The target was a bacterial STAS domain-containing protein, or possibly one domain of it. Its binding site was a largely helical surface, with adjoining loops, that mixed nonpolar side chains with polar ones.

Target sequence: MSDSPGITTLRLRPSLDPTAIEELLRDLRKARNTAVVVEAGDVARVSTVALQALLSAWMTWRSDGHDFHVAAASPALVDAAALLGLPRDFLAREGLAS

The starting design was a 70-residue minibinder: SALEKAIKAAKKYVRENPEATRMEAMRVAMKYLIPELLQLSLDEFDEGSELVGAVEDAIEEVKEEIAEEA

Predicted starting complex, target first:
């Protein structure tokens, strides 16, 4: 339990199934009003609902005025977001090369 | 409605492209859904997931129909 003031780090499971998404949503709701970093390098299987969850979080944190970003987004996650036409900014941090 | 348009577009695409993946068909629907999803907060996640799920269900129904005819 290392709850640094203002920064919360969350790790995504390799498979973003319904259980993993429920855990993510629960963790995000607890982390409201902190800056959040989502570690996504292990993600191998992605669903549309998982991408929706990340998008919703990104929109909410922007509205709240806190930083939100996805760190080291896996190729599977990046490719799925691009395929669906989602805004890429929430997955890429100035990244031409990550 | 946006949902009705999304469902119709996705179903049409799968019927015309039986080899399309679920995600490829969802891309077609997302043109109609993204504006709605961008207005929802995390507290409204269930509303958004119901839209996505309805489109996914429709896509799966058409894919199953095609598979049964093969």
């Amino acid at each position: 339990m290392s709850d640094s003031p203002g920064i919360t780090t969350l790790r995504l499971r390799p498979s973003l199934d319904p259980t993993a998404i429920e855990e993510l949503l629960r963790d995000l709701r607890k982390a409201r009003n902190t800056a959040v970093v989502v570690e996504a390098g292990d993600v191998a299987r992605v669903s549309t609902v998982a991408l929706q969850a990340l998008l919703s979080a990104w929109m909410t944190w922007r509205s709240d005025g806190h930083d939100f970003h996805v760190a080291a987004a896996s190729p599977a996650l990046v490719d799925a977001a691009a395929l669906l036409g989602l805004p890429r900014d929430f997955l890429a941090r100035e990244g031409l090369a990550s | 409605s946006a949902l009705e348009k999304a469902i119709k577009a996705a179903k049409k695409y799968v019927r015309e492209n039986p080899e399309a993946t679920r995600m490829e068909a969802m891309r077609v629907a997302m043109k109609y859904l993204i504006p709605e999803l961008l207005q929802l907060s995390l507290d409204e996640f269930d509303e958004g997931s119901e839209l996505v799920g309805a489109v996914e269900d429709a896509i799966e129904e058409v894919k199953e129909e095609i598979a049964e005819e093969a």

All structures and binding outcomes described here were computed, and none was tested by experiment.

The binder's second helix laid Met23, Met26, Arg27, Met30, Ile34, Leu37 and Leu38 along a surface that included target Leu83, Leu84, Gln52 and Leu55. A loop carried binder Leu42 and Asp43 toward target Thr60 and Arg32, and the third helix placed Phe45 and Val52 around target Val49. Each trial mutated the template, meaning the best design so far.

The first trial combined Leu37Arg, Leu38Ile and Phe45Arg and was predicted to be severely damaging. In the template, binder Leu37 rested on target Gln52, Leu38 on Leu55 and Met59, and Phe45 on Leu25, Val49, Gln52 and Ala53. The variant could not be placed reliably on the target. Bringing two charges into these largely nonpolar contacts was a plausible cause.

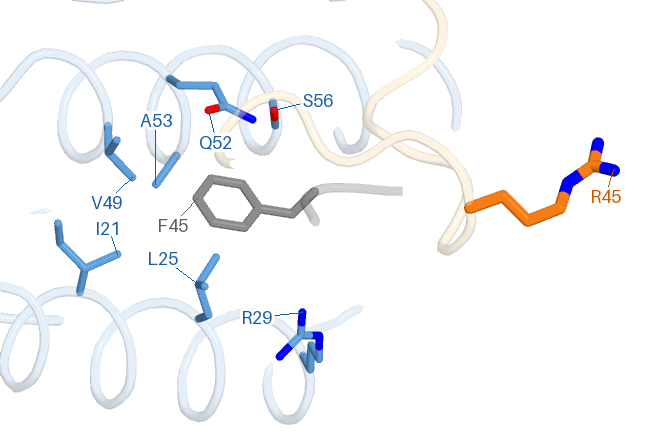
Phe45Arg laid onto the template's pose near target Leu25, Val49 and Gln52, with the old side chain gray, the new one orange and target residues blue. Throughout, dashed lines are the polar contacts of just the one model drawn; the discussion ignores those that don't recur across predictions.

Arg27Trp, Asp43Glu and Val52Ser together were predicted to be damaging. Binder Trp27 spread across target Val46, Leu51, Ala80 and their neighbors, but lacked the arginine's hydrogen bonds to the backbone of target Ala82 and Leu83. Glu43 kept the salt bridge to target Arg32, while Ser52 traded packing on target Thr48 and Val49 for a hydrogen bond to Gln52.

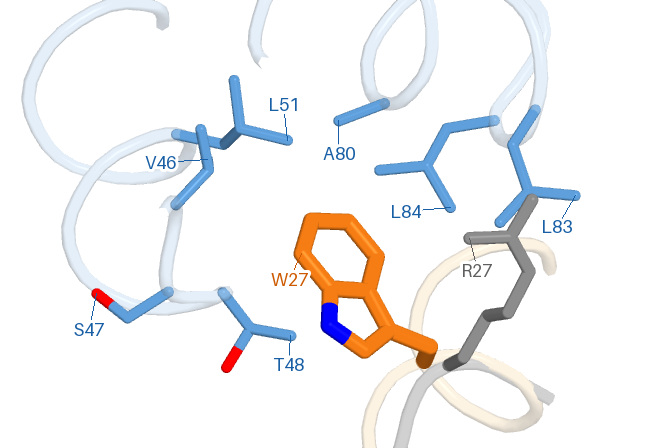
Arg27Trp near target Val46, Leu51 and Leu83, with the old binder laid onto the new pose.

On its own, Arg27Trp was also predicted to be damaging. The indole again reached target Leu51 and Ala80, and the arginine's hydrogen bonds were again absent. As in the previous trial, binder Met23 left target Leu83 and Leu84, and Met26 left Leu84. The large ring probably gained its contacts at its neighbors' expense.

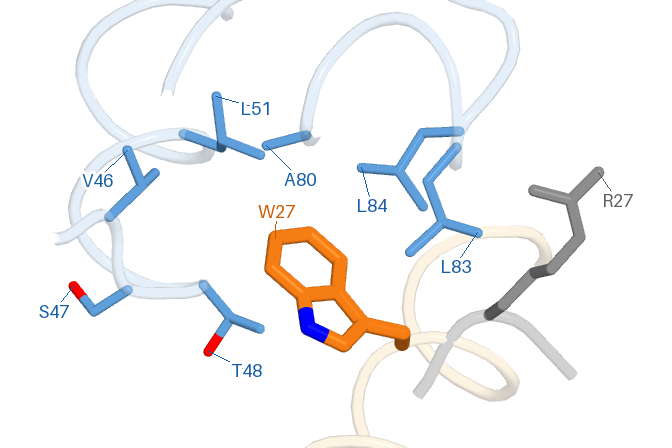
Arg27Trp beside target Thr48, Leu51, Leu83 and Leu84.

A heavily damaging effect was predicted for Leu38Pro with Phe45Val and Gly48Lys. No dependable binding pose emerged. Proline could have distorted the second helix where it met target Leu55 and Met59, valine offered less surface than the ring at binder position 45, and lysine added bulk where glycine had only grazed target Gln52. Their separate effects were unresolved.

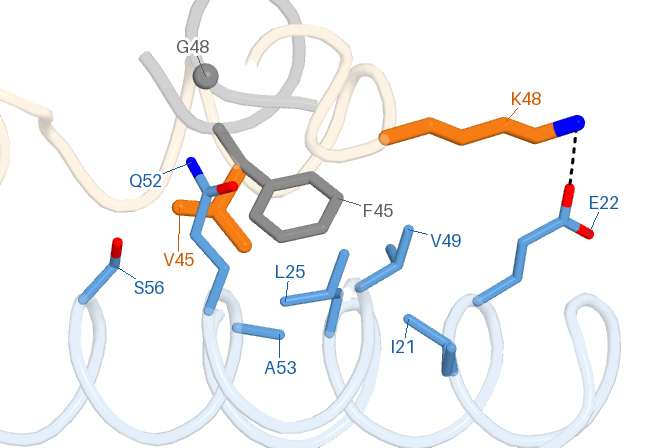
Phe45Val and Gly48Lys near target Leu25, Val49 and Gln52.

Val52Ile, in the third helix, was predicted to be advantageous. Binder Ile52 kept the valine's packing on target Thr48 and Val49 and also reached Gln52. The extra carbon apparently filled available space while preserving the branched, nonpolar shape. This design became the template.

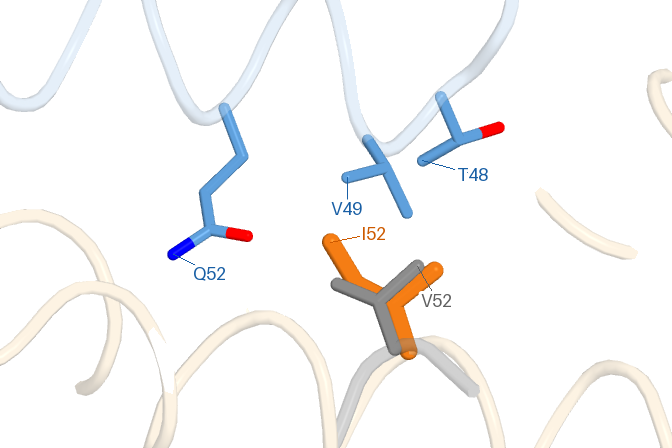
Val52Ile beside target Thr48, Val49 and Gln52.

The next trial, Met26Tyr with Asp43Trp and Phe45Tyr, was predicted to be strongly damaging. Binder Tyr26 only skimmed target Thr48 and Leu84, where methionine had packed, and nearby Met30 also lost Leu84. Trp43 gave up the salt bridge to target Arg32 and instead lay against Arg29, Arg32, Thr60 and Trp61. Tyr45 kept the phenylalanine's contacts, which suggested that the trouble lay with the other mutations.

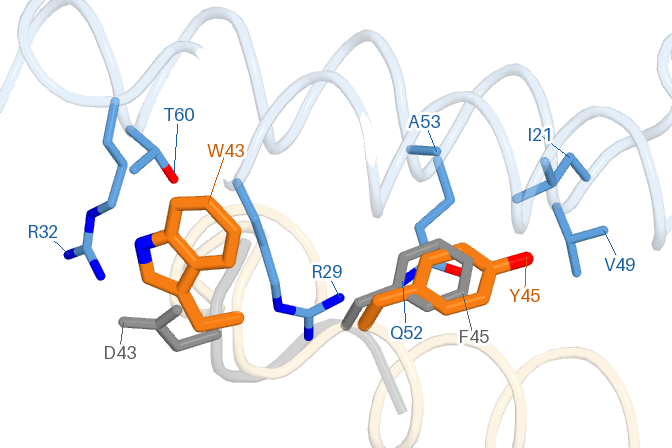
Phe45Tyr and Asp43Trp with target Arg29, Arg32, Val49 and Gln52.

Leu40Met, Ser41Pro and Phe45Tyr were predicted to be advantageous as a group. Binder Tyr45 stayed against target Leu25, Gln52 and Ala53, and although it no longer packed on Ile21 or Val49, it added a hydrogen bond to the Val49 backbone. In the loop, Met40 formed a backbone hydrogen bond to target Ser56, which the leucine had only brushed. Pro41 remained at the edge of the interface and may have stiffened the loop. No single mutation could be credited, and all three entered the template.

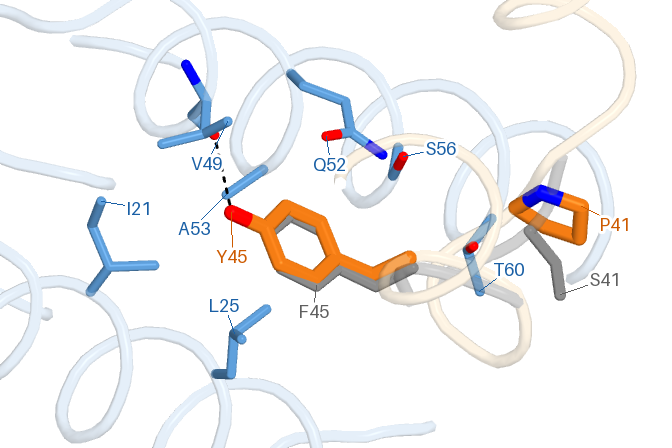
Phe45Tyr and Ser41Pro near target Leu25, Val49, Ser56 and Thr60.

Tyr45Lys alone was predicted to be severely damaging. With the binder's ring removed from target Leu25, Gln52 and Ala53, the model found no convincing pose. A flexible, charged chain seemed a poor substitute for a flat ring on this mostly nonpolar patch, in keeping with the earlier arginine variant.

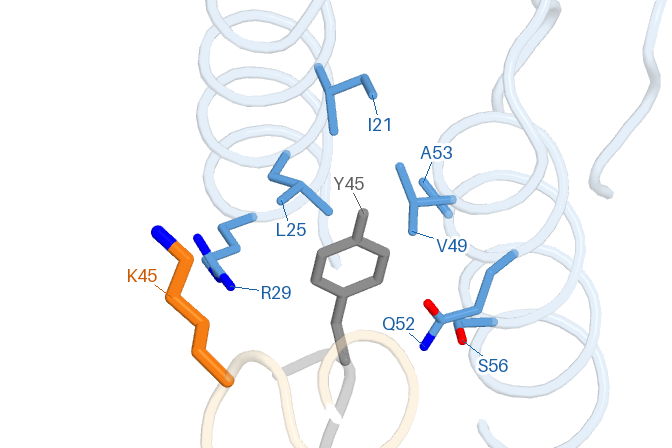
Tyr45Lys laid onto the template's pose near target Leu25, Val49, Gln52 and Ala53.

The prediction for Leu37Arg by itself was likewise highly damaging. Binder Leu37 had packed on target Gln52, whereas the arginine made no lasting contact. The loss spread along the helix, as Met30 left target Leu84 and Leu38 left Met59. The leucine thus appeared to help seat the whole helix, despite its modest direct contact.

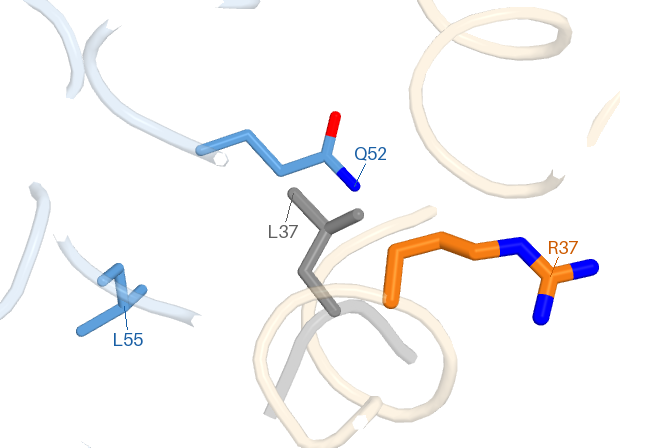
Leu37Arg beside target Gln52 and Leu55.

Combining Met26Phe, Met30Leu and Pro41Lys was predicted to be very damaging. Binder Phe26 and Leu30 retained the methionines' target partners, and Lys41 gained packing on target Thr60 and a hydrogen bond to Ser63. However, binder Leu37 lost target Gln52 and Leu42 stopped packing on Thr60. The new contacts at the rim may have come with a poorer fit at the center.

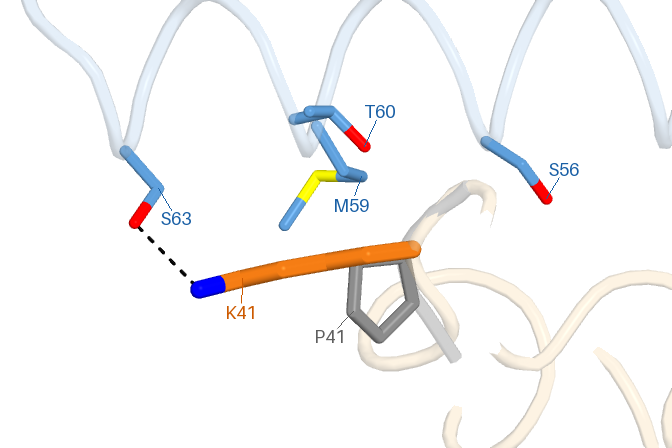
Pro41Lys near target Ser56, Met59, Thr60 and Ser63.

Gly48His was predicted to be strongly damaging. The binder's new histidine packed on target Gln52 and hydrogen-bonded to it, where glycine had hardly made contact. Meanwhile, the backbone hydrogen bonds linking binder Tyr45 and Ser49 to that glutamine disappeared. The absence of a side chain at position 48 had probably left room for Gln52 to meet the helix backbone.

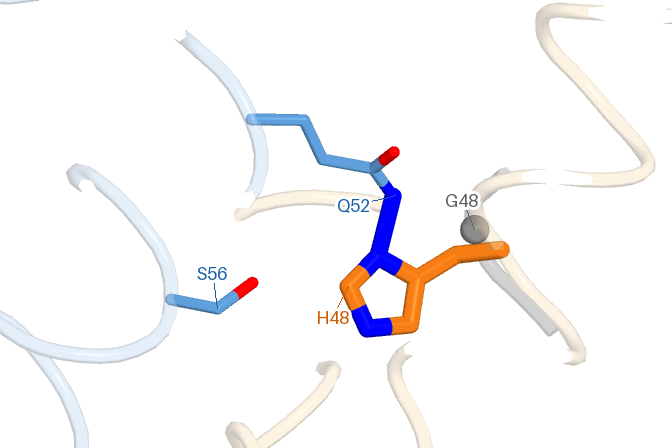
Gly48His beside target Gln52 and Ser56.

Met40Gln, Tyr45Leu and Glu56Tyr made a combination predicted to be severely damaging. Binder Gln40 preserved the backbone hydrogen bond to target Ser56, and Tyr56 gained packing and a hydrogen bond at target Thr48. Leu45 still touched target Leu25, Gln52 and Ala53 but could not bond to the Val49 backbone. Losing the ring may have mattered, although the contacts did not fully explain so large a drop.

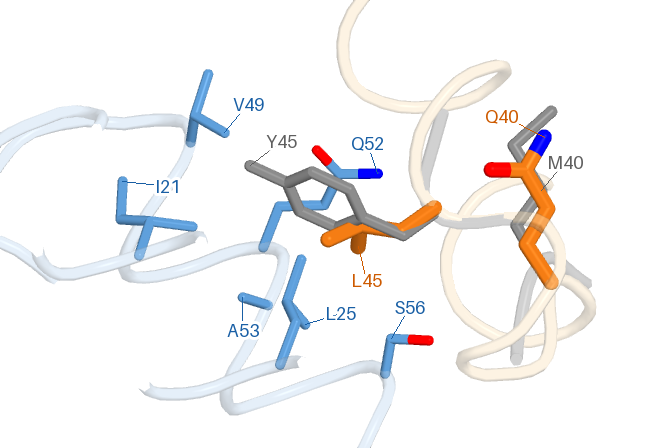
Tyr45Leu and Met40Gln near target Leu25, Val49, Gln52 and Ser56.

Leu37Ile with Leu42Tyr and Tyr45Asp was also predicted to be highly damaging. The complex had no trustworthy pose. Binder Leu42 had nestled among target Leu28, Arg29, Thr60 and Trp61, where tyrosine may have been too large, and isoleucine changed the shape facing target Gln52. Aspartate put a charge at binder position 45, the likeliest culprit given the lysine result.

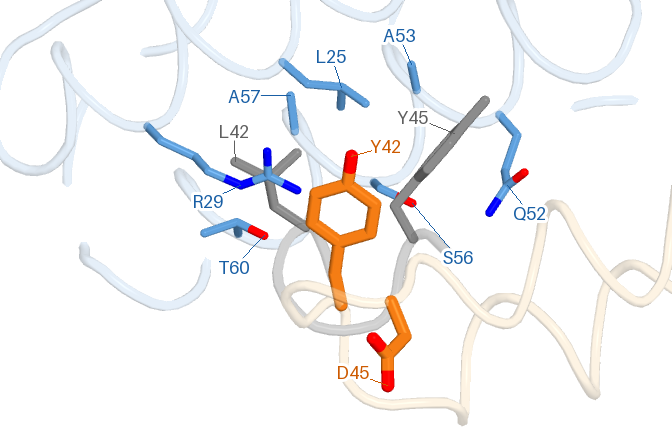
Leu42Tyr and Tyr45Asp laid onto the template's pose near target Leu25, Arg29, Gln52 and Thr60.

For Leu37Asp, Leu38Tyr and Pro41Val, the predicted effect was severely damaging. Neither binder Asp37 nor Tyr38 stayed in contact with the target, so the leucines' packing on target Gln52, Leu55 and Met59 was gone. Val41 remained peripheral, like the proline. A charge next to a bulky ring probably kept this end of the helix from lying close.

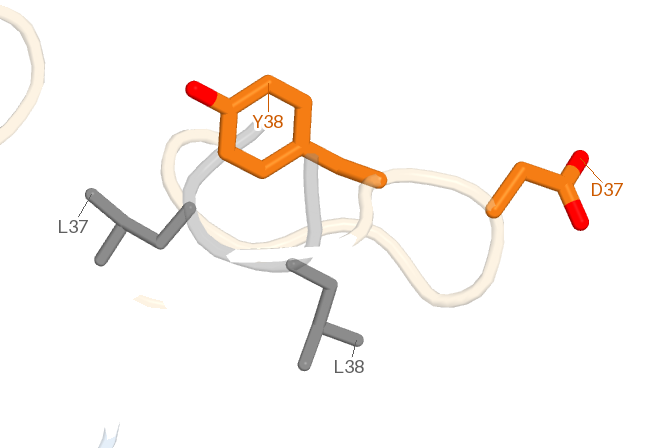
Leu38Tyr and Leu37Asp, with the old binder laid onto the new pose and no target residue near enough to be drawn.

The chemically conservative set Met26Leu, Leu37Val and Tyr45Phe was predicted to be strongly damaging. Binder Leu26 kept target Thr48 and Leu84, but the shorter Val37 scarcely reached Gln52, and Met30 lost Leu84. Phe45 packed on target Val49 but lacked the hydroxyl to bond to its backbone. Nonpolar character alone seemed insufficient without the matching length and shape.

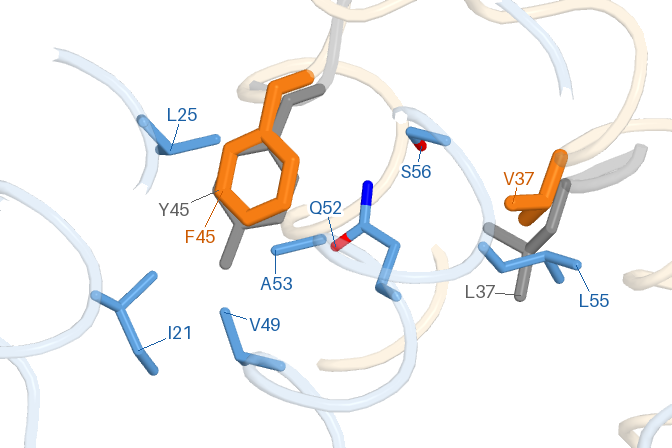
Tyr45Phe and Leu37Val near target Leu25, Val49, Gln52 and Leu55.

Ile52Thr was predicted to be very damaging. Binder Thr52 lost the packing on target Val49 and hydrogen-bonded to Gln52, as the earlier serine had. The glutamine gained a backbone bond with binder Gly48 but lost those with Tyr45 and Ser49. The hydroxyl appeared to divert Gln52 while leaving a nonpolar neighbor uncovered.

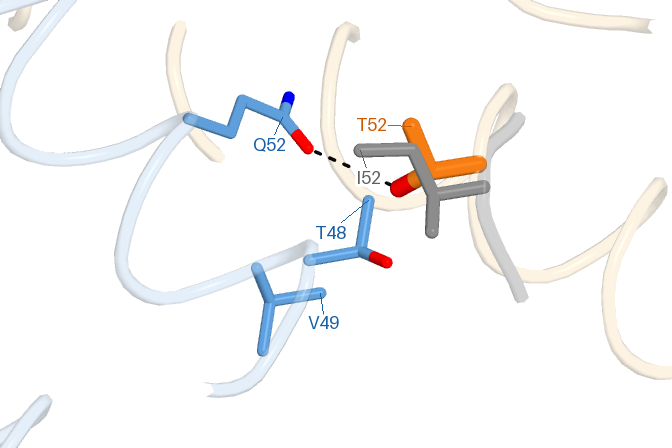
Ile52Thr beside target Thr48, Val49 and Gln52.

Arg27Ala, Ser49Ala and Gly53Lys were together predicted to be advantageous. In this template, binder Arg27 had only packed on target Leu83, whereas the small Ala27 met both Leu83 and Leu84. Ala49 kept the backbone hydrogen bond to target Gln52, and Lys53, like the glycine, made no persistent contact. Replacing serine and glycine with better helix formers may have stabilized the third helix, though no mutation was tested alone. All three were kept, even though the salt bridge from binder Asp43 to target Arg32 had gone.

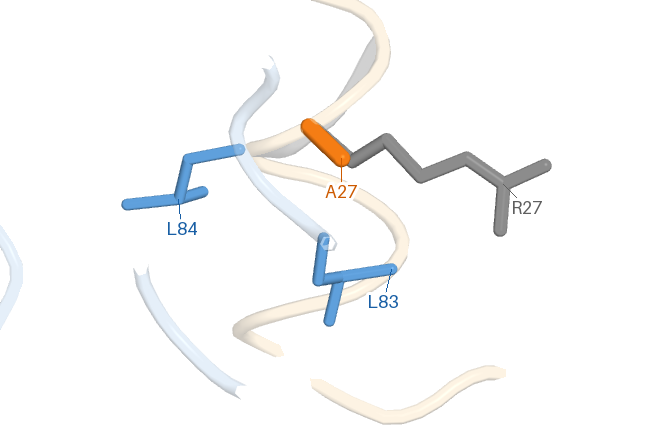
Arg27Ala beside target Leu83 and Leu84.

That design was the best overall and was predicted to bind far better than the starting one, with a confidently modeled interface. It carried Arg27Ala, Leu40Met, Ser41Pro, Phe45Tyr, Ser49Ala, Val52Ile and Gly53Lys.

Final sequence: SALEKAIKAAKKYVRENPEATRMEAMAVAMKYLIPELLQMPLDEYDEGAELIKAVEDAIEEVKEEIAEEA

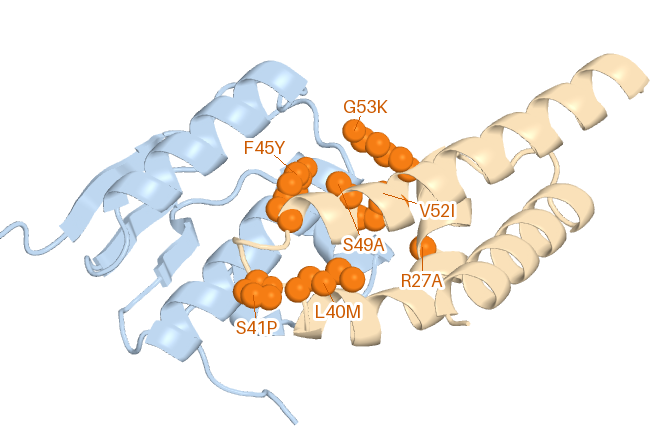
The whole final complex, with the target pale blue, the binder pale orange and side chains that differ from the start as orange spheres.

The predictions favored a close-fitting, mostly nonpolar binder face built around target Gln52. That meant an aromatic ring at binder position 45, with tyrosine able to bond to the target Val49 backbone, and isoleucine at binder position 52 against target Thr48 and Val49. Glycine at binder position 48 left Gln52 access to the helix backbone. The favored design retained Leu37 against target Gln52, Leu38 against Leu55 and Met59, and Leu42 against Leu28 and Thr60. Binder Met23, Met26, Ala27 and Met30 covered the patch around target Leu83 and Leu84, with Ile34 on Gly85 and Leu86. The predictions argued against charge at binder positions 37 and 45, bulky rings at 27 and 48, and a hydroxyl at 52. Added contacts were generally a poor trade when they displaced existing packing or the backbone hydrogen bonds to target Gln52.